A nanobody against a putative quinol monooxygenase

The surface this nanobody covered lay across two helical stretches of its target, a putative quinol monooxygenase from Alphaproteobacteria. One was rich in acidic side chains, the other carried an arginine, and both contributed to a nonpolar patch. All structures and binding effects here were computed, and none was tested experimentally.

Target sequence: MLIAIVDFHVAAEDRQAAIDFLMDEAPAITAMPGNRGHRVVTNAGTDTHVGLIHEWETPDAFAAYLASPVFSRSGETLRPMMTAPPTSRRLVAEPHDDSAA

Starting nanobody: QVQLQESGGGLVQAGGSLRLSCAASGSISSSTMVTWYRQAPGKQREWVATMINAKRKYYASSVEGRFTLSRDNAKNTVYLQMNSLKPEDTAVYYCNLHQRGKGYWGQGTQVTVSS

Predicted structure:
Amino acid sequence: MLIAIVDFHVAAEDRQAAIDFLMDEAPAITAMPGNRGHRVVTNAGTDTHVGLIHEWETPDAFAAYLASPVFSRSGETLRPMMTAPPTSRRLVAEPHDDSAA
Amino acid sequence: QVQLQESGGGLVQAGGSLRLSCAASGSISSSTMVTWYRQAPGKQREWVATMINAKRKYYASSVEGRFTLSRDNAKNTVYLQMNSLKPEDTAVYYCNLHQRGKGYWGQGTQVTVSS
Repeated sequence: MLIAIVDFHVAAEDRQAAIDFLMDEAPAITAMPGNRGHRVVTNAGTDTHVGLIHEWETPDAFAAYLASPVFSRSGETLRPMMTAPPTSRRLVAEPHDDSAA
Repeated sequence: QVQLQESGGGLVQAGGSLRLSCAASGSISSSTMVTWYRQAPGKQREWVATMINAKRKYYASSVEGRFTLSRDNAKNTVYLQMNSLKPEDTAVYYCNLHQRGKGYWGQGTQVTVSS
């Protein structure tokens, strides 16, 4: 399983707009083959942070998302409001005794 | 439920101007994002400009200095003033509104710029 964790910052007055944009994308992304999760998150200690956590079955499913019009639209729309370059971490993980299952 | 209607497209010669309107049928919240996208035949939809909360404005580099966003709160309408139009600006222009975690699309308006 691939986990993608993206963090970025915007002006405080822009943050809710960025969250709303990412929340609106959820149905399109969760309908993509191999998507297992799409979560918009914020750091409780700041009013400028926006985070995104994706779960994908395979690296190939994630690569298809990166090539999609949805990904291109997100980057073009959100990047101008970012106050610094976003960070992206991509982790390969295996489920380890999921007790919530 | 918000419905959006774009208008103001048409045929214009290069160097000309058009003003696009995006009119909303329902109330627009004070915390909104209104975005213009465009799509030329055979191309992917591309971002043009964004207005956040009727104040903060962002433009694609290809249109900055030529296009200007404005809003009339009394009419629930956002405008895109397009000056110094080029044949490369030929596309269907779409208005998109995001508020409260939901997005709304208009039907699009055709802009055609002849040389």

Numbering is sequential along each chain, not an antibody scheme. Each variant was built on the best design so far, the baseline.

1. The edits were isoleucine 52 to histidine and arginine 100 to glutamate. The predicted hold on the target was far looser. In the binder's CDR2 loop, Ile52 had rested against target Asp14, Ala17 and Met81, while in CDR3 the Arg100 backbone had hydrogen-bonded to target Asp20. The variant could not be placed reliably, but glutamate may have been repelled by the acidic helix.

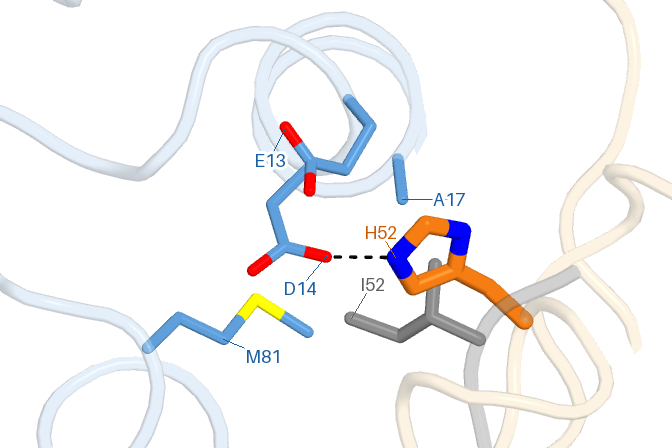
Isoleucine 52 to histidine, with the old side chain gray, the new one orange, and target Asp14, Ala17 and Met81 blue. Throughout, dashed lines are the polar contacts of just the one model drawn; the text counts only contacts that most of the models share.

2. Put simply, isoleucine 52 to leucine with glycine 103 to asparagine was predicted to make the binder stick far less tightly. No dependable pose emerged. Leucine branches differently from isoleucine, and asparagine might have strained the CDR3 backbone where it had bonded to target Asp24.

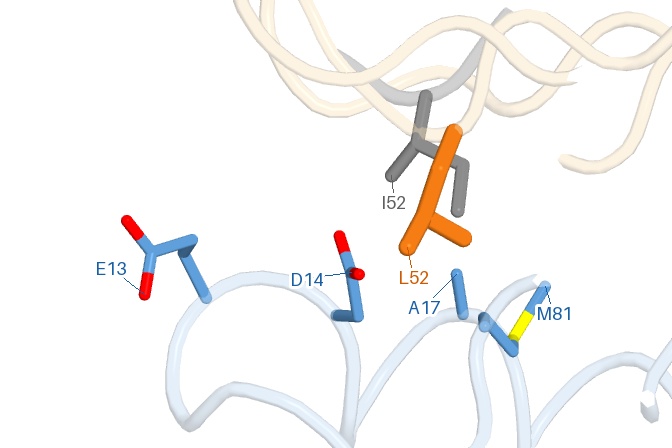
Isoleucine 52 to leucine, overlaid on the baseline pose near target Asp14, Ala17 and Met81.

3. The variant with serine 31 to valine and glycine 101 to serine was predicted to engage the target more strongly than the baseline. Binder Ser101 kept the backbone bond to target Asp20, added a side-chain bond to it and packed against target Met23. In CDR1, Val31 made no lasting contact, but neighboring Thr32 now met target Ala17 and Asp20. These gains plausibly outweighed losses elsewhere, including binder Tyr58's bond to target Asp14. Both edits were kept.

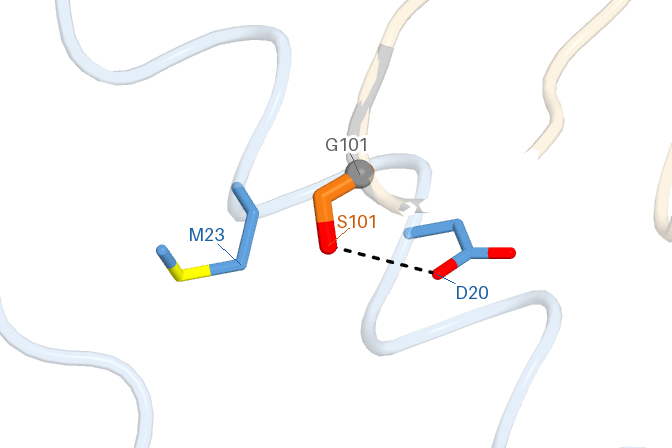
Glycine 101 to serine beside target Asp20 and Met23.

4. For threonine 50 to serine with arginine 56 to lysine, computed binding was higher. In CDR2, Lys56 preserved the salt bridges to target Glu13 and Asp14 and added packing against Asp14, while position 50 still only grazed target Thr77. The contacts suggested a better fit for lysine, though neither edit was tried alone. Both joined the baseline.

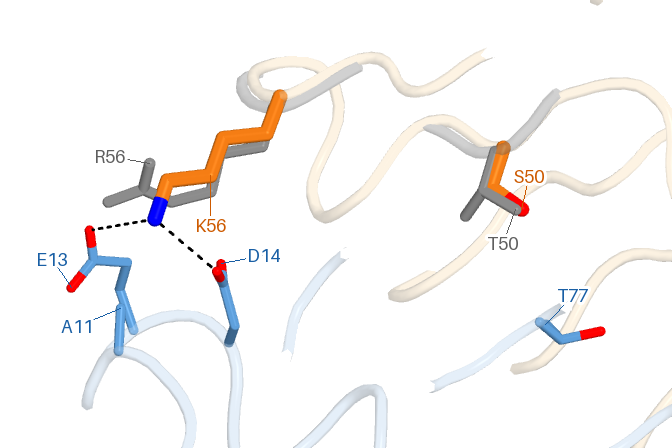
Arginine 56 to lysine and threonine 50 to serine, with target Glu13, Asp14 and Thr77.

5. Carrying threonine 35 to tyrosine and arginine 100 to phenylalanine, the binder was greatly impaired in predicted binding. Its placement was uncertain. Tyrosine may have been too bulky where CDR1's Thr35 had brushed target Thr77, and phenylalanine removed a positive charge near target Asp20.

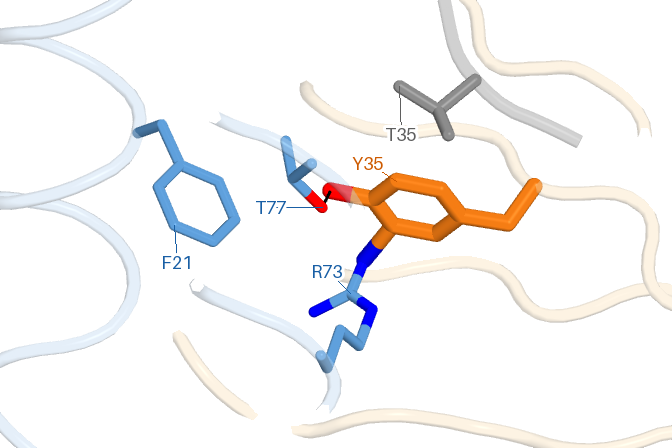
Threonine 35 to tyrosine near target Phe21, Arg73 and Thr77.

6. With asparagine 96 to proline and serine 101 to asparagine, the modeled interaction suffered badly. Binder positions 96 and 37 both lost their hydrogen bonds to target Arg73. Binder Asn101 gave up the backbone bond to target Asp20 and only skimmed Met23, so CDR3 apparently loosened on both helices.

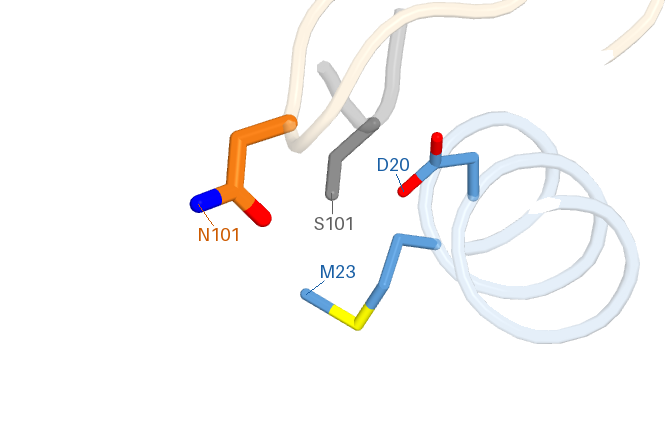
Serine 101 to asparagine beside target Asp20 and Met23.

7. The edits were serine 50 to aspartate and glutamine 99 to glutamate. The expected hold was much looser. The original residues had only brushed target Thr77 and Asp20, respectively, and the variant had no reliable pose. Extra negative charge facing an acidic surface was a plausible cause.

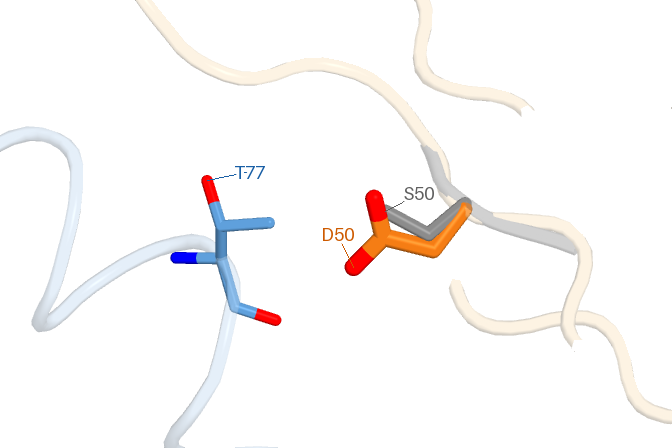
Serine 50 to aspartate, overlaid on the baseline pose near target Thr77.

8. In short, serine 101 to methionine with glycine 103 to arginine made the modeled binder stick far less tightly. Both small CDR3 residues had bonded through their backbones, to target Asp20 and Asp24. Long side chains may have prevented that close approach, though no trustworthy pose was available to show it.

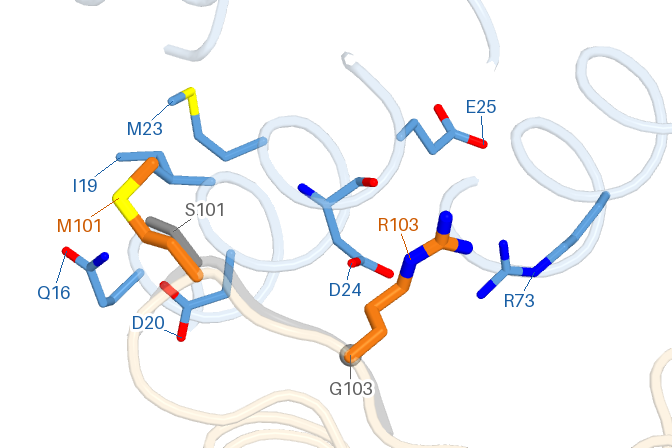
Serine 101 to methionine and glycine 103 to arginine, overlaid on the baseline pose near target Asp20, Met23 and Asp24.

9. The variant with threonine 32 to lysine and asparagine 96 to aspartate was predicted to engage the target far less strongly. Binder Lys32 packed against target Gln16 and Ala17 but lost threonine's bond to Asp20. Binder Asp96 formed a salt bridge with target Arg73, yet also sat near the target's negative Asp24. That repulsion and the loss of binder Ser101's contacts probably contributed.

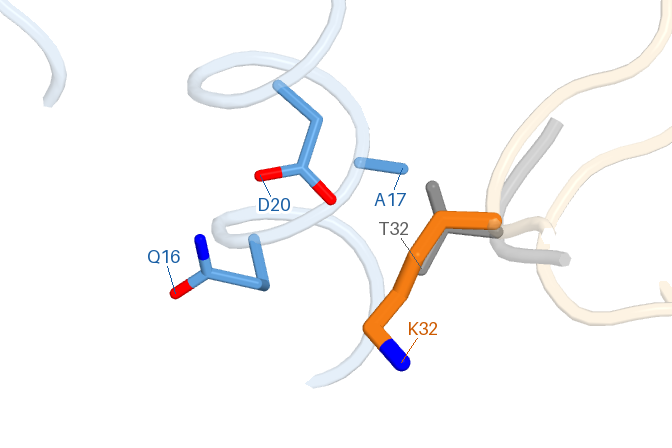
Threonine 32 to lysine beside target Gln16, Ala17 and Asp20.

10. For threonine 35 to lysine with serine 50 to asparagine, predicted binding was much lower. Both edits enlarged residues that had lightly touched target Thr77. Crowding was possible, but without a credible pose the contacts could not explain the result.

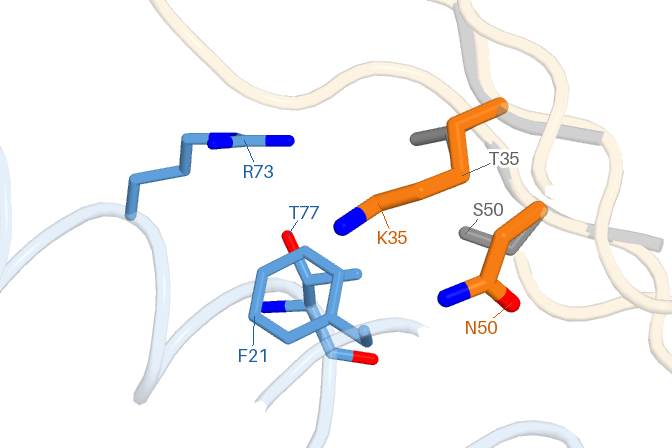
Threonine 35 to lysine and serine 50 to asparagine, overlaid on the baseline pose near target Phe21, Arg73 and Thr77.

11. Carrying methionine 33 to isoleucine and tyrosine 58 to isoleucine, the binder was severely impaired in computed binding. Binder Met33 had covered target Ala17 and Met81, and binder Tyr58 had lain against target Pro80 and Met81. The variant found no convincing placement, perhaps because the shorter isoleucines could not reach across this nonpolar patch.

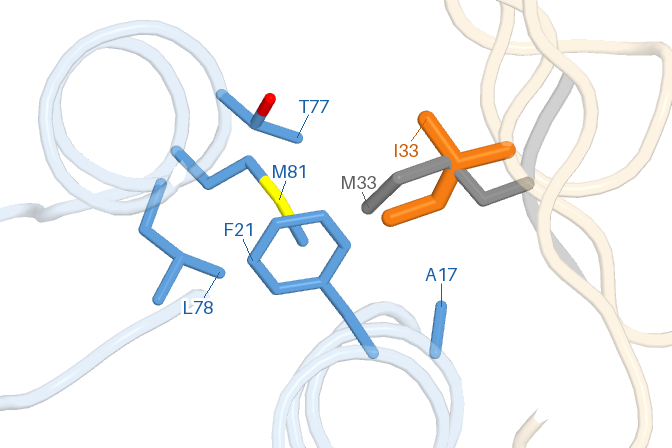
Methionine 33 to isoleucine near target Ala17, Phe21 and Met81.

12. With threonine 32 to proline and lysine 56 to arginine, the predicted interaction suffered heavily. Binder Pro32 still touched target Ala17 but had no hydroxyl to offer Asp20, and binder Asn96 lost its bond to target Arg73. Arginine kept both salt bridges and had served in earlier baselines, making proline the likelier cause.

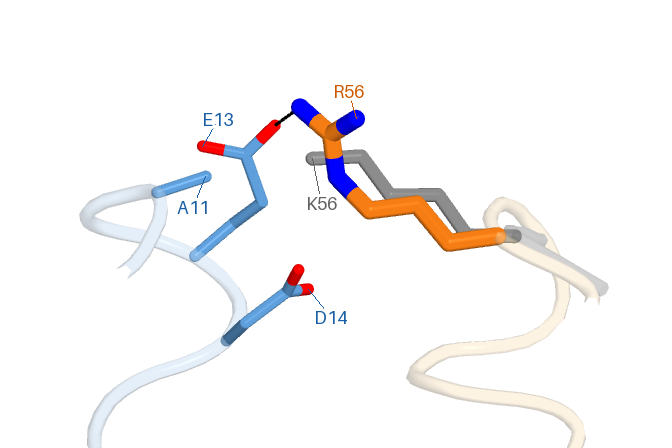
Lysine 56 to arginine beside target Glu13 and Asp14.

13. The edits were isoleucine 52 to threonine and histidine 98 to aspartate. The modeled hold was far looser. Binder His98 had packed against target Asp20, Phe21 and Asp24 and hydrogen-bonded to the last. Aspartate lost all of this and probably repelled Asp24. Binder Thr52 gained a bond to target Asp14 but let go of Met81.

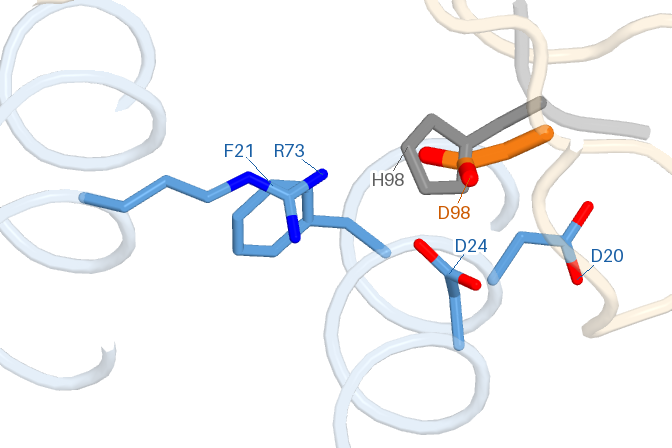
Histidine 98 to aspartate among target Asp20, Phe21, Asp24 and Arg73.

14. Put simply, isoleucine 52 to histidine with lysine 56 to arginine was expected to make the binder stick much less tightly. Histidine kept isoleucine's partners, and arginine kept the salt bridges. Packing was lost between binder position 56 and target Asp14, and between binder Met33 and target Met81, but these modest changes did not explain so large a drop.

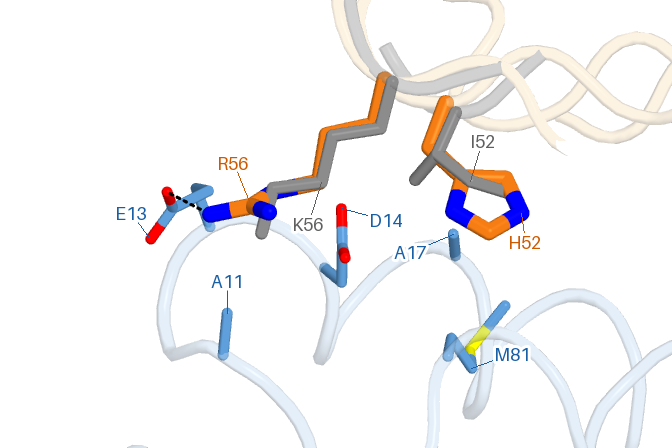
Isoleucine 52 to histidine and lysine 56 to arginine, with target Glu13, Asp14 and Met81.

15. The variant with isoleucine 52 to leucine and glycine 103 to isoleucine was computed to engage the target far less strongly. It had no reliable pose to compare with the old contacts to target Asp14, Met81 and Asp24. As in variant 2, leucine arrived together with the loss of glycine, so either could have been responsible.

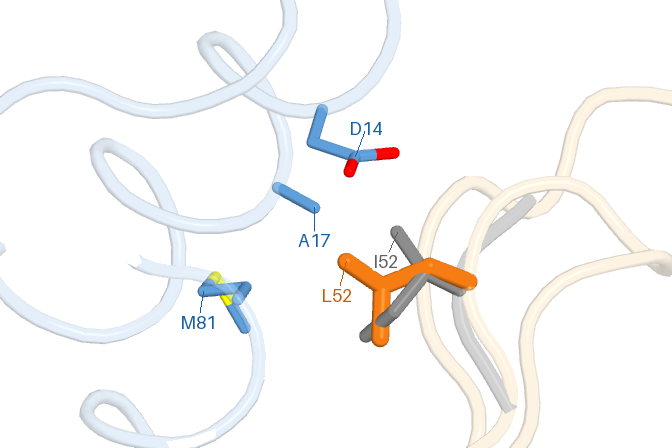
Isoleucine 52 to leucine near target Asp14, Ala17 and Met81.

16. For isoleucine 52 to valine with arginine 100 to lysine, predicted binding was roughly steady. Binder Val52 still packed against target Asp14 and Met81, while binder Lys100 lost the backbone bond to target Asp20. Preserving the branched shape and positive charge may have been enough. The baseline stayed as it was.

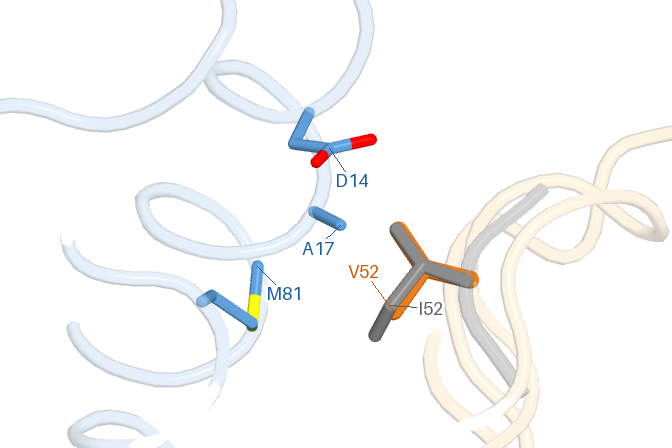
Isoleucine 52 to valine near target Asp14, Ala17 and Met81.

17. Carrying serine 50 to leucine and arginine 100 to leucine, the binder was greatly impaired in modeled binding. Binder Leu50 reached target Pro80, but framework Trp47 lost its backbone bond and packing with target Glu76, suggesting that the added bulk displaced it. Binder position 100 lost both its charge and its backbone bond to target Asp20.

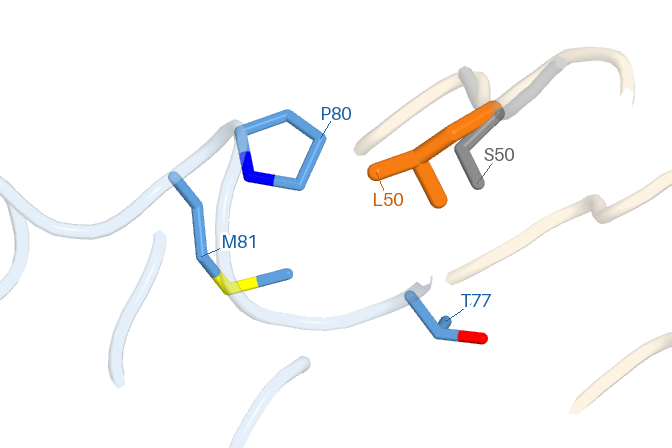
Serine 50 to leucine beside target Thr77, Pro80 and Met81.

The best design was variant 4, predicted to bind far better than the starting nanobody. It combined serine 31 to valine, threonine 50 to serine, arginine 56 to lysine and glycine 101 to serine.

Final sequence: QVQLQESGGGLVQAGGSLRLSCAASGSISSVTMVTWYRQAPGKQREWVASMINAKKKYYASSVEGRFTLSRDNAKNTVYLQMNSLKPEDTAVYYCNLHQRSKGYWGQGTQVTVSS

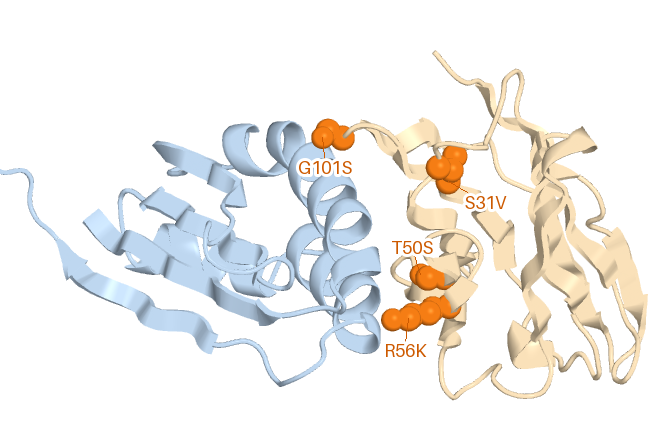
The final complex, with the target pale blue, the binder pale orange and side chains that differ from the start as orange spheres.

Along the target's acidic helix, the predictions favored positive charge and hydrogen bonding: binder Lys56 facing target Glu13 and Asp14, binder Thr32 and Ser101 at target Asp20, and binder His98 and Gly103 at target Asp24. Over the nonpolar patch, they favored the binder's long Met33, aromatic Trp47 and Tyr58, and isoleucine or valine at 52. Target Arg73 was held by the binder's neutral Tyr37, Asn96 and Trp105.

Because edits came in pairs, the cautions remain inferences. The predictions favored keeping binder positions 35, 50, 101 and 103 small and position 100 positive, while avoiding proline at 32 or 96 and new acidic side chains at the interface.